Student: The target is an ArsR-family transcriptional regulator from Coprothermobacter, with this sequence: MSDYSNEQLLKDEMLVCNLADFFDIFGDTSRIKILLALHDKSLPVSSIAELTGLSASAVSHHLSLLRGRRVVKVERKGKYRVYELDDDHVSSVLKMAISHIQEVK
The binder is an antibody Fv, numbered sequentially along each chain, and it starts as: VH: QVQLVQSGAEVKKPGASVKVSCKASGYTFTYHIMHWVRQAPGQGLEWMGTIEPYFGYPNYAQKFQGRVSMTRDTSTSTVYMELSSLRYEDTAVYYCAREMEPPPDNPDLAVDFILAYWGQGTLVTVSS VL: QSVLTQPASVSGSPGQSITISCTGTSSDVGNFNSVSWYQQHPGKAPKLMIYEVDERASGVSSRFSGSKSGNTASLTISGLQAEDEADYYCFSYLSNYIYVFGGGTKLTVL
All structures and effects here come from computation, with interface scores standing in for any experiment.

Student: The first mutant pairs heavy-chain Phe55→Leu with heavy-chain Asp108→Leu. How does it do?

Tutor: It is strongly disfavored by the calculation, so the parent sequence stays. In the parent, Phe55 in CDR-H2 packs against target Asp24, Ile25, Leu65 and Arg69. Asp108 in CDR-H3 sits against target Pro44, Ser46 and Tyr80, and its side chain hydrogen-bonds to Ser46 and to the backbone of Val45 and Ser46. The mutant yields no reliable pose. Leucine cannot form those side-chain hydrogen bonds, which probably hurts, but the two substitutions' shares can't be separated.

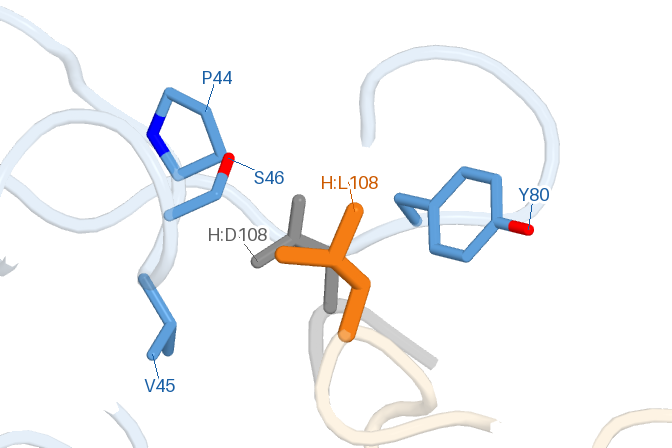
Heavy-chain Asp108→Leu near target Pro44, Val45, Ser46 and Tyr80, with the old side chain gray, the new one orange and the target blue. Dashes in these pictures mark polar contacts in a single prediction; the text follows the consensus of the predictions, so the two can differ.

Student: Next come three heavy-chain substitutions together: Phe55→Tyr, Tyr57→Ile and Glu99→Gly. What happens?

Tutor: This mutant is far inferior by the score, and the parent sequence is kept. Phe55 has the contacts just described, Tyr57 packs on target Arg69, and Glu99 in CDR-H3 forms a salt bridge with target Arg67. None of the replacements can be placed with confidence. Glycine has no charge to offer Arg67, a likely part of the loss, though the trio can't be untangled.

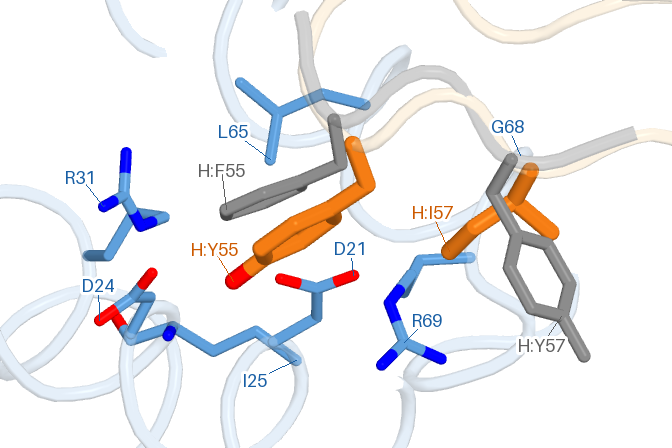
Heavy-chain Phe55→Tyr and Tyr57→Ile, laid onto the parent's pose, near target Asp21, Asp24, Ile25, Arg31, Leu65, Gly68 and Arg69.

Student: What about a single substitution, heavy-chain Glu52→Met?

Tutor: It is predicted to bind much more weakly, and the parent sequence remains. Glu52, in CDR-H2, packs on target Leu65 and Gly68, and the model finds no dependable placement for the mutant. Methionine might seem at home beside a leucine, so these contacts don't explain the size of the loss.

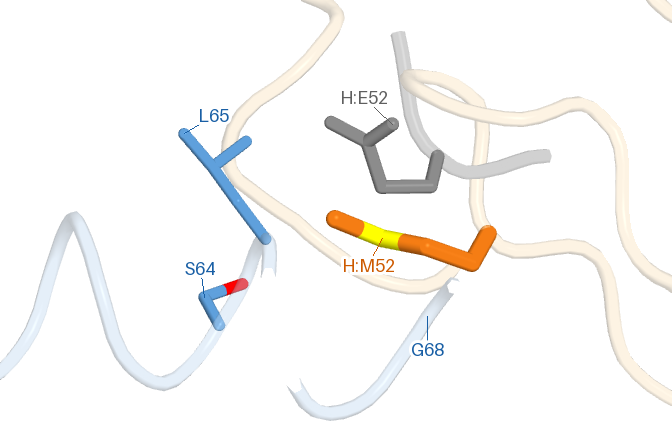
Heavy-chain Glu52→Met near target Ser64, Leu65 and Gly68.

Student: And heavy-chain Phe113→Met, at the end of CDR-H3?

Tutor: The score hardly moves, so the parent sequence stays. Phe113 only grazes target Arg76, and Met113 makes similarly slight contact with Arg67 and Arg76. A side chain with so little contact probably has little to lose.

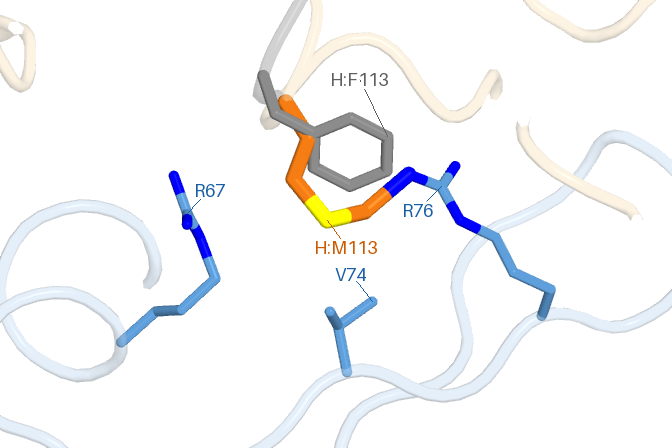
Heavy-chain Phe113→Met near target Arg67, Val74 and Arg76.

Student: Now heavy-chain Ala110→Leu, also in CDR-H3. Better or worse?

Tutor: It is favored by the calculation and becomes the new parent sequence. Ala110 packs on target Arg81 and shares a backbone-to-backbone hydrogen bond with Lys79. Leu110 keeps both and also packs on Arg76. The larger side chain probably helps by covering more of the target.

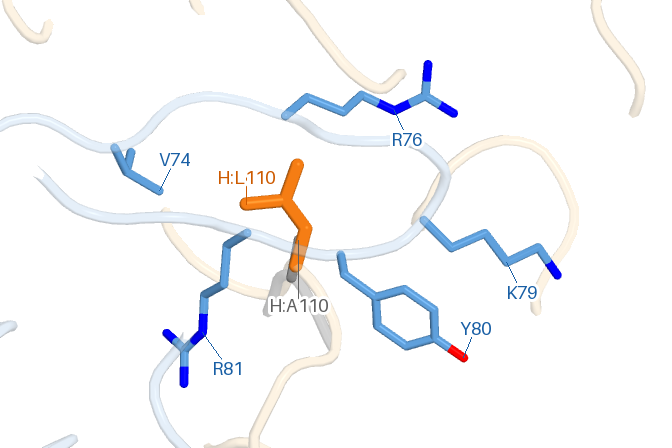
Heavy-chain Ala110→Leu near target Val74, Arg76, Lys79, Tyr80 and Arg81.

Student: The next mutant joins heavy-chain Tyr31→Asn to light-chain Tyr97→Phe. What is the effect?

Tutor: Roughly none by the score, so the parent sequence holds. In CDR-H1, Tyr31 packs on target His61; Asn31 still does, and adds a hydrogen bond to it. In CDR-L3, Tyr97 packs on target Arg70, while Phe97 also reaches Arg67 and Gly68. Meanwhile, heavy-chain Phe55 loses its packing on Asp24. Gains and losses may offset each other.

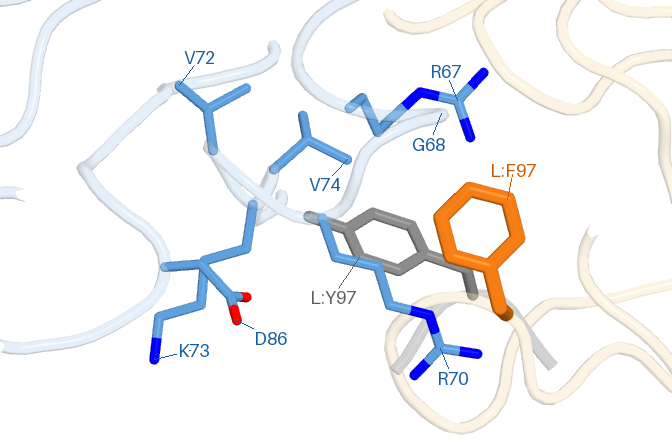
Light-chain Tyr97→Phe near target Arg67, Gly68, Arg70, Val72, Lys73, Val74 and Asp86.

Student: Does light-chain Ser34→Phe in CDR-L1 change anything?

Tutor: Not appreciably: the two score about level, and the parent sequence is unchanged. Ser34 just brushes target Arg76, whereas Phe34 packs on Glu75 and Arg76, and neighboring light-chain Asn33 now packs on Arg76 too. The added contacts bring no predicted benefit, and they don't show why.

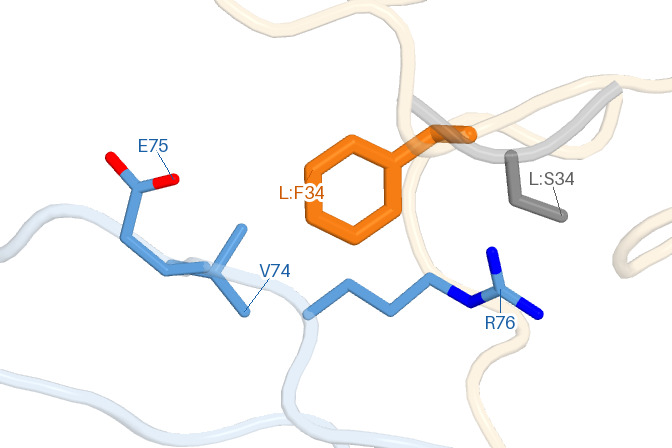
Light-chain Ser34→Phe near target Val74, Glu75 and Arg76.

Student: Two CDR-H3 substitutions come next, heavy-chain Pro102→Thr and Asp108→Asn. How do they fare?

Tutor: Together they are superior by the score, and this mutant becomes the parent sequence. Pro102 has only slight contact with target Ser60 and Arg81; Thr102 hydrogen-bonds to both and packs on Ser60. Asn108 keeps Asp108's hydrogen bonds to Val45, Ser46 and Arg81, losing only the packing on Ser46. Threonine's polar hydroxyl may account for the new bonds, but the pair is scored as one.

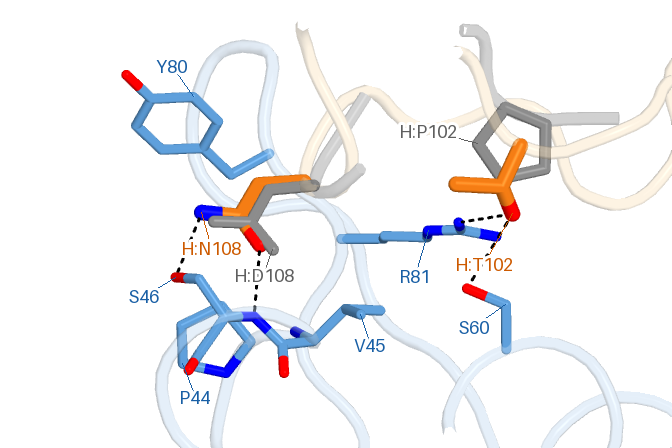
Heavy-chain Asp108→Asn and Pro102→Thr near target Pro44, Val45, Ser46, Ser60, Tyr80 and Arg81.

Student: What if heavy-chain Asp112→Ser is combined with light-chain Asn33→Tyr?

Tutor: The calculation disfavors it heavily, and the parent sequence stays. Asp112, in CDR-H3, forms salt bridges with target Arg67 and Arg81, hydrogen-bonds to Tyr83, and packs on Arg67 and Val74. Light-chain Asn33 merely skims Arg76. The mutant has no trustworthy pose. Serine is uncharged and can't replace the salt bridges, a plausible cause, although Tyr33 may contribute.

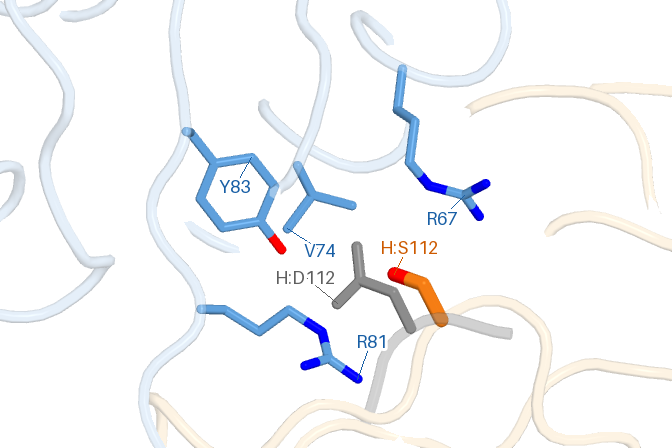
Heavy-chain Asp112→Ser near target Arg67, Val74, Arg81 and Tyr83.

Student: Heavy-chain position 55 returns, this time alone: Phe55→His. What does the model say?

Tutor: It is predicted to bind more tightly, and it becomes the parent sequence. Phe55 packs on target Asp24, Ile25, Leu65 and Arg69. His55 gives up Ile25 and Leu65, keeps Asp24 and Arg69, and gains packing on Asp21 and a hydrogen bond to Asp24. A polar ring probably suits these acidic neighbors better than a purely hydrophobic one.

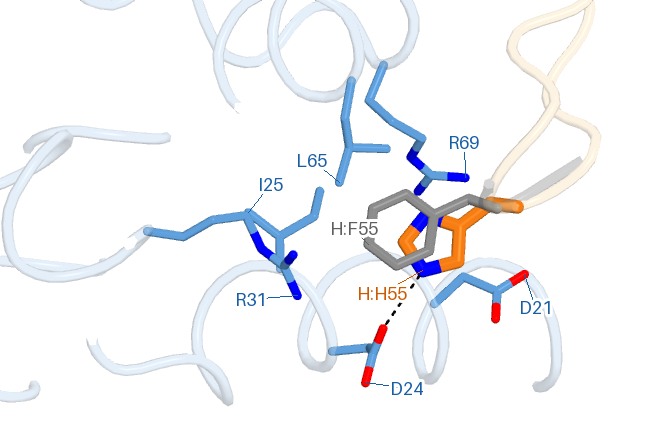
Heavy-chain Phe55→His near target Asp21, Asp24, Ile25, Arg31, Leu65 and Arg69.

Student: Then heavy-chain Glu52→Asp with light-chain Tyr97→Asp?

Tutor: By the score this is far inferior, so the parent sequence is retained. Glu52 packs on target Leu65 and Gly68. Light-chain Tyr97 packs on Arg70, and its side chain hydrogen-bonds to the backbone of Arg67 and Arg70. The mutant's pose is unreliable. Aspartate is shorter than glutamate and lacks tyrosine's ring, so either change could cost packing; the result can't say which matters more.

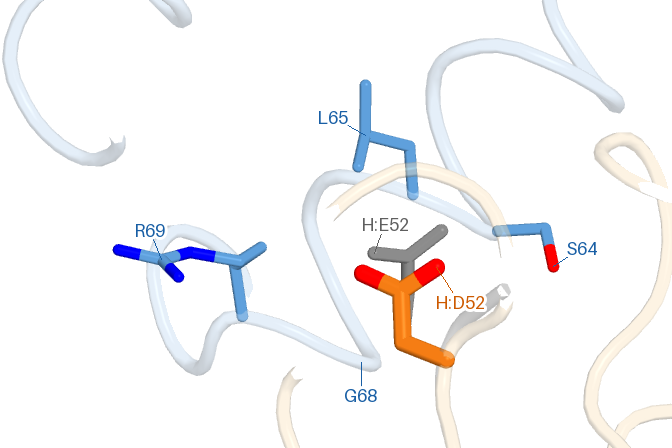
Heavy-chain Glu52→Asp, laid onto the parent's pose, near target Ser64, Leu65, Gly68 and Arg69.

Student: How about light-chain Tyr93→Asp by itself?

Tutor: It is predicted to bind far more weakly, and the parent sequence stands. Yet Tyr93, in CDR-L3, has only marginal contact with target Val74. The mutant gets no reliable pose, and the lost contact is too small to explain such a drop.

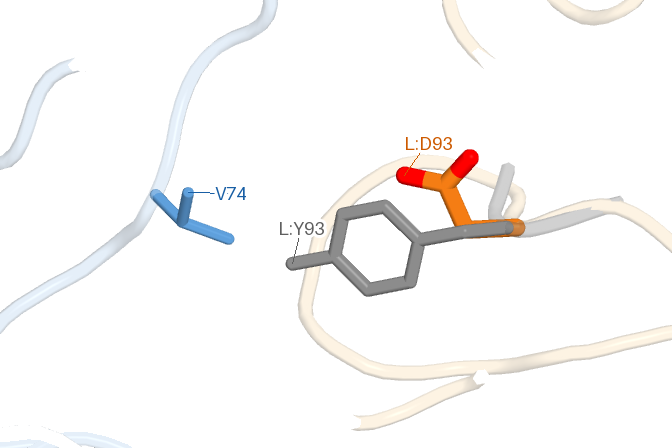
Light-chain Tyr93→Asp, laid onto the parent's pose, near target Val74.

Student: The same Tyr93→Asp now appears with heavy-chain His32→Phe and light-chain Gly30→Arg. Does the company matter?

Tutor: The trio is favored by the calculation and becomes the parent sequence. The new side chains hardly explain it: Phe32 touches target His61 and Ser64 as lightly as His32 did, and light-chain Arg30 and Asp93 make no lasting target contact. Elsewhere on the heavy chain, His55 gains packing on Leu65, Leu110 on Val74 and Asp112 on Tyr83, while Leu110 loses its backbone bond to Lys79, Leu109 its packing there, and Asp112 its packing on Arg81. Since Tyr93→Asp fails alone, its effect seems to depend on context, or the prediction is unsteady here.

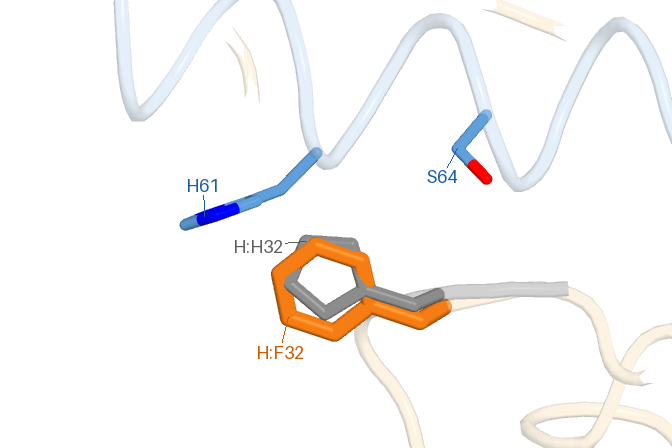
Heavy-chain His32→Phe near target His61 and Ser64.

Student: What does light-chain Asp54→Gln do in CDR-L2?

Tutor: Almost nothing to the score, so there is no new parent sequence. Asp54 forms a salt bridge with target Lys79; neutral Gln54 cannot, and makes no stable contact. Light-chain Glu55 loses its own salt bridge to Lys79 as well. These charge pairs appear to add little to the predicted binding.

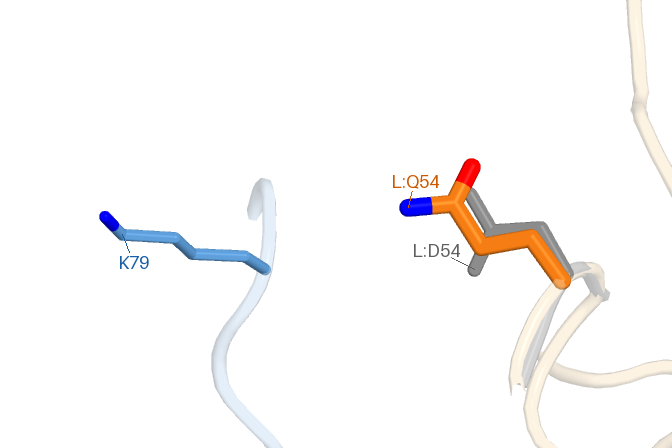
Light-chain Asp54→Gln near target Lys79.

Student: Next are heavy-chain Asp112→Val, light-chain Asn33→Gln and light-chain Tyr97→Phe. What is the verdict?

Tutor: Far inferior by the score; the parent sequence stays. Val112 still packs on target Arg67 and Val74, but the salt bridges to Arg67 and Arg81 and the hydrogen bond to Tyr83 are gone. Gln33 largely preserves Asn33's contacts with Glu75 and Arg76. Phe97 keeps packing on Arg70, Val72 and Asp86 but loses Tyr97's hydrogen bonds to them. Losing the charge at 112 is a likely contributor, though not an isolated one.

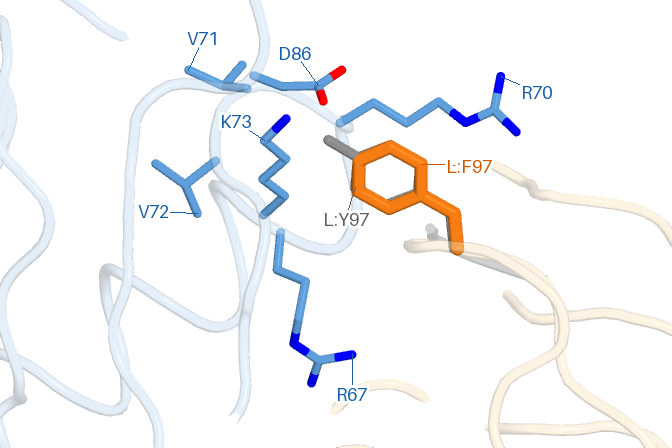
Light-chain Tyr97→Phe near target Arg67, Arg70, Val71, Val72, Lys73 and Asp86.

Student: And heavy-chain Tyr31→Asn, Leu109→Ile and Asp112→Gly together?

Tutor: This mutant is strongly disfavored by the calculation, leaving the parent sequence in place. Tyr31 packs on target His61, Leu109 uses its backbone to hydrogen-bond Arg81, and Asp112 has the charged contacts already described. No convincing pose emerges. Glycine removes the acidic side chain facing two arginines, which probably costs binding, but the three changes are tested only as a set.

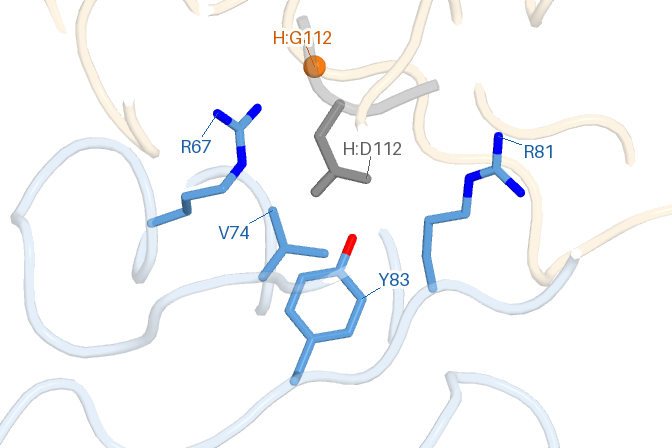
Heavy-chain Asp112→Gly near target Arg67, Val74, Arg81 and Tyr83.

Student: So which sequence comes out on top?

Tutor: The current parent sequence, predicted to be far superior to the start. It carries heavy-chain His32→Phe, Phe55→His, Pro102→Thr, Asp108→Asn and Ala110→Leu, plus light-chain Gly30→Arg and Tyr93→Asp: VH: QVQLVQSGAEVKKPGASVKVSCKASGYTFTYFIMHWVRQAPGQGLEWMGTIEPYHGYPNYAQKFQGRVSMTRDTSTSTVYMELSSLRYEDTAVYYCAREMETPPDNPNLLVDFILAYWGQGTLVTVSS VL: QSVLTQPASVSGSPGQSITISCTGTSSDVRNFNSVSWYQQHPGKAPKLMIYEVDERASGVSSRFSGSKSGNTASLTISGLQAEDEADYYCFSDLSNYIYVFGGGTKLTVL

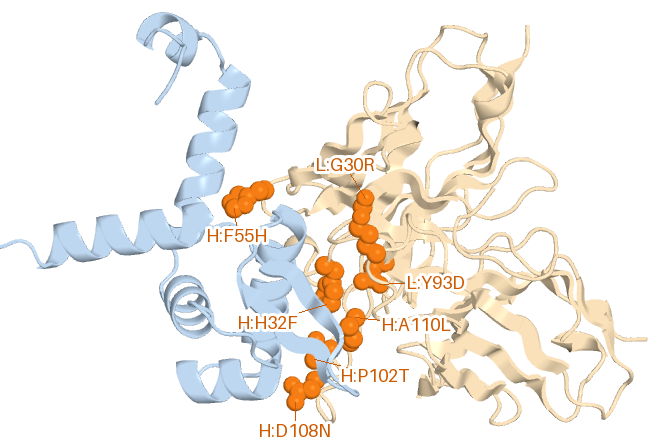
The whole final complex, with the target pale blue, the binder pale orange and the side chains that differ from the start shown as orange spheres.

Student: What, then, does this target want from a binder?

Tutor: The predictions favor acidic side chains facing its arginines. Heavy-chain Asp112, near target Arg67 and Arg81, is the clearest case: serine, valine and glycine all fare far worse there, though always alongside other changes. Glu99 pairs with Arg67 too, and its only replacement, glycine, fails in a group. Not every charge pair counts, since losing those to Lys79 costs almost nothing.

At heavy-chain 55, beside Asp21 and Asp24, histidine is favored on its own; leucine and tyrosine appear only in failing combinations. Heavy-chain 110 rewards a larger hydrophobic side chain. At 108, the model favors a side chain that can hydrogen-bond around Val45 and Ser46: asparagine does well with Thr102, while leucine fails in company.

Keep heavy-chain Glu52, because methionine alone is heavily disfavored, even if the contacts don't say why. At light-chain 97, keep an aromatic ring: phenylalanine is level in one pairing and part of a failure in another, and aspartate appears only in a failure. Avoid light-chain Tyr93→Asp on its own. Expect little from heavy-chain 113 or light-chain 34, where new contacts leave the score about where it was.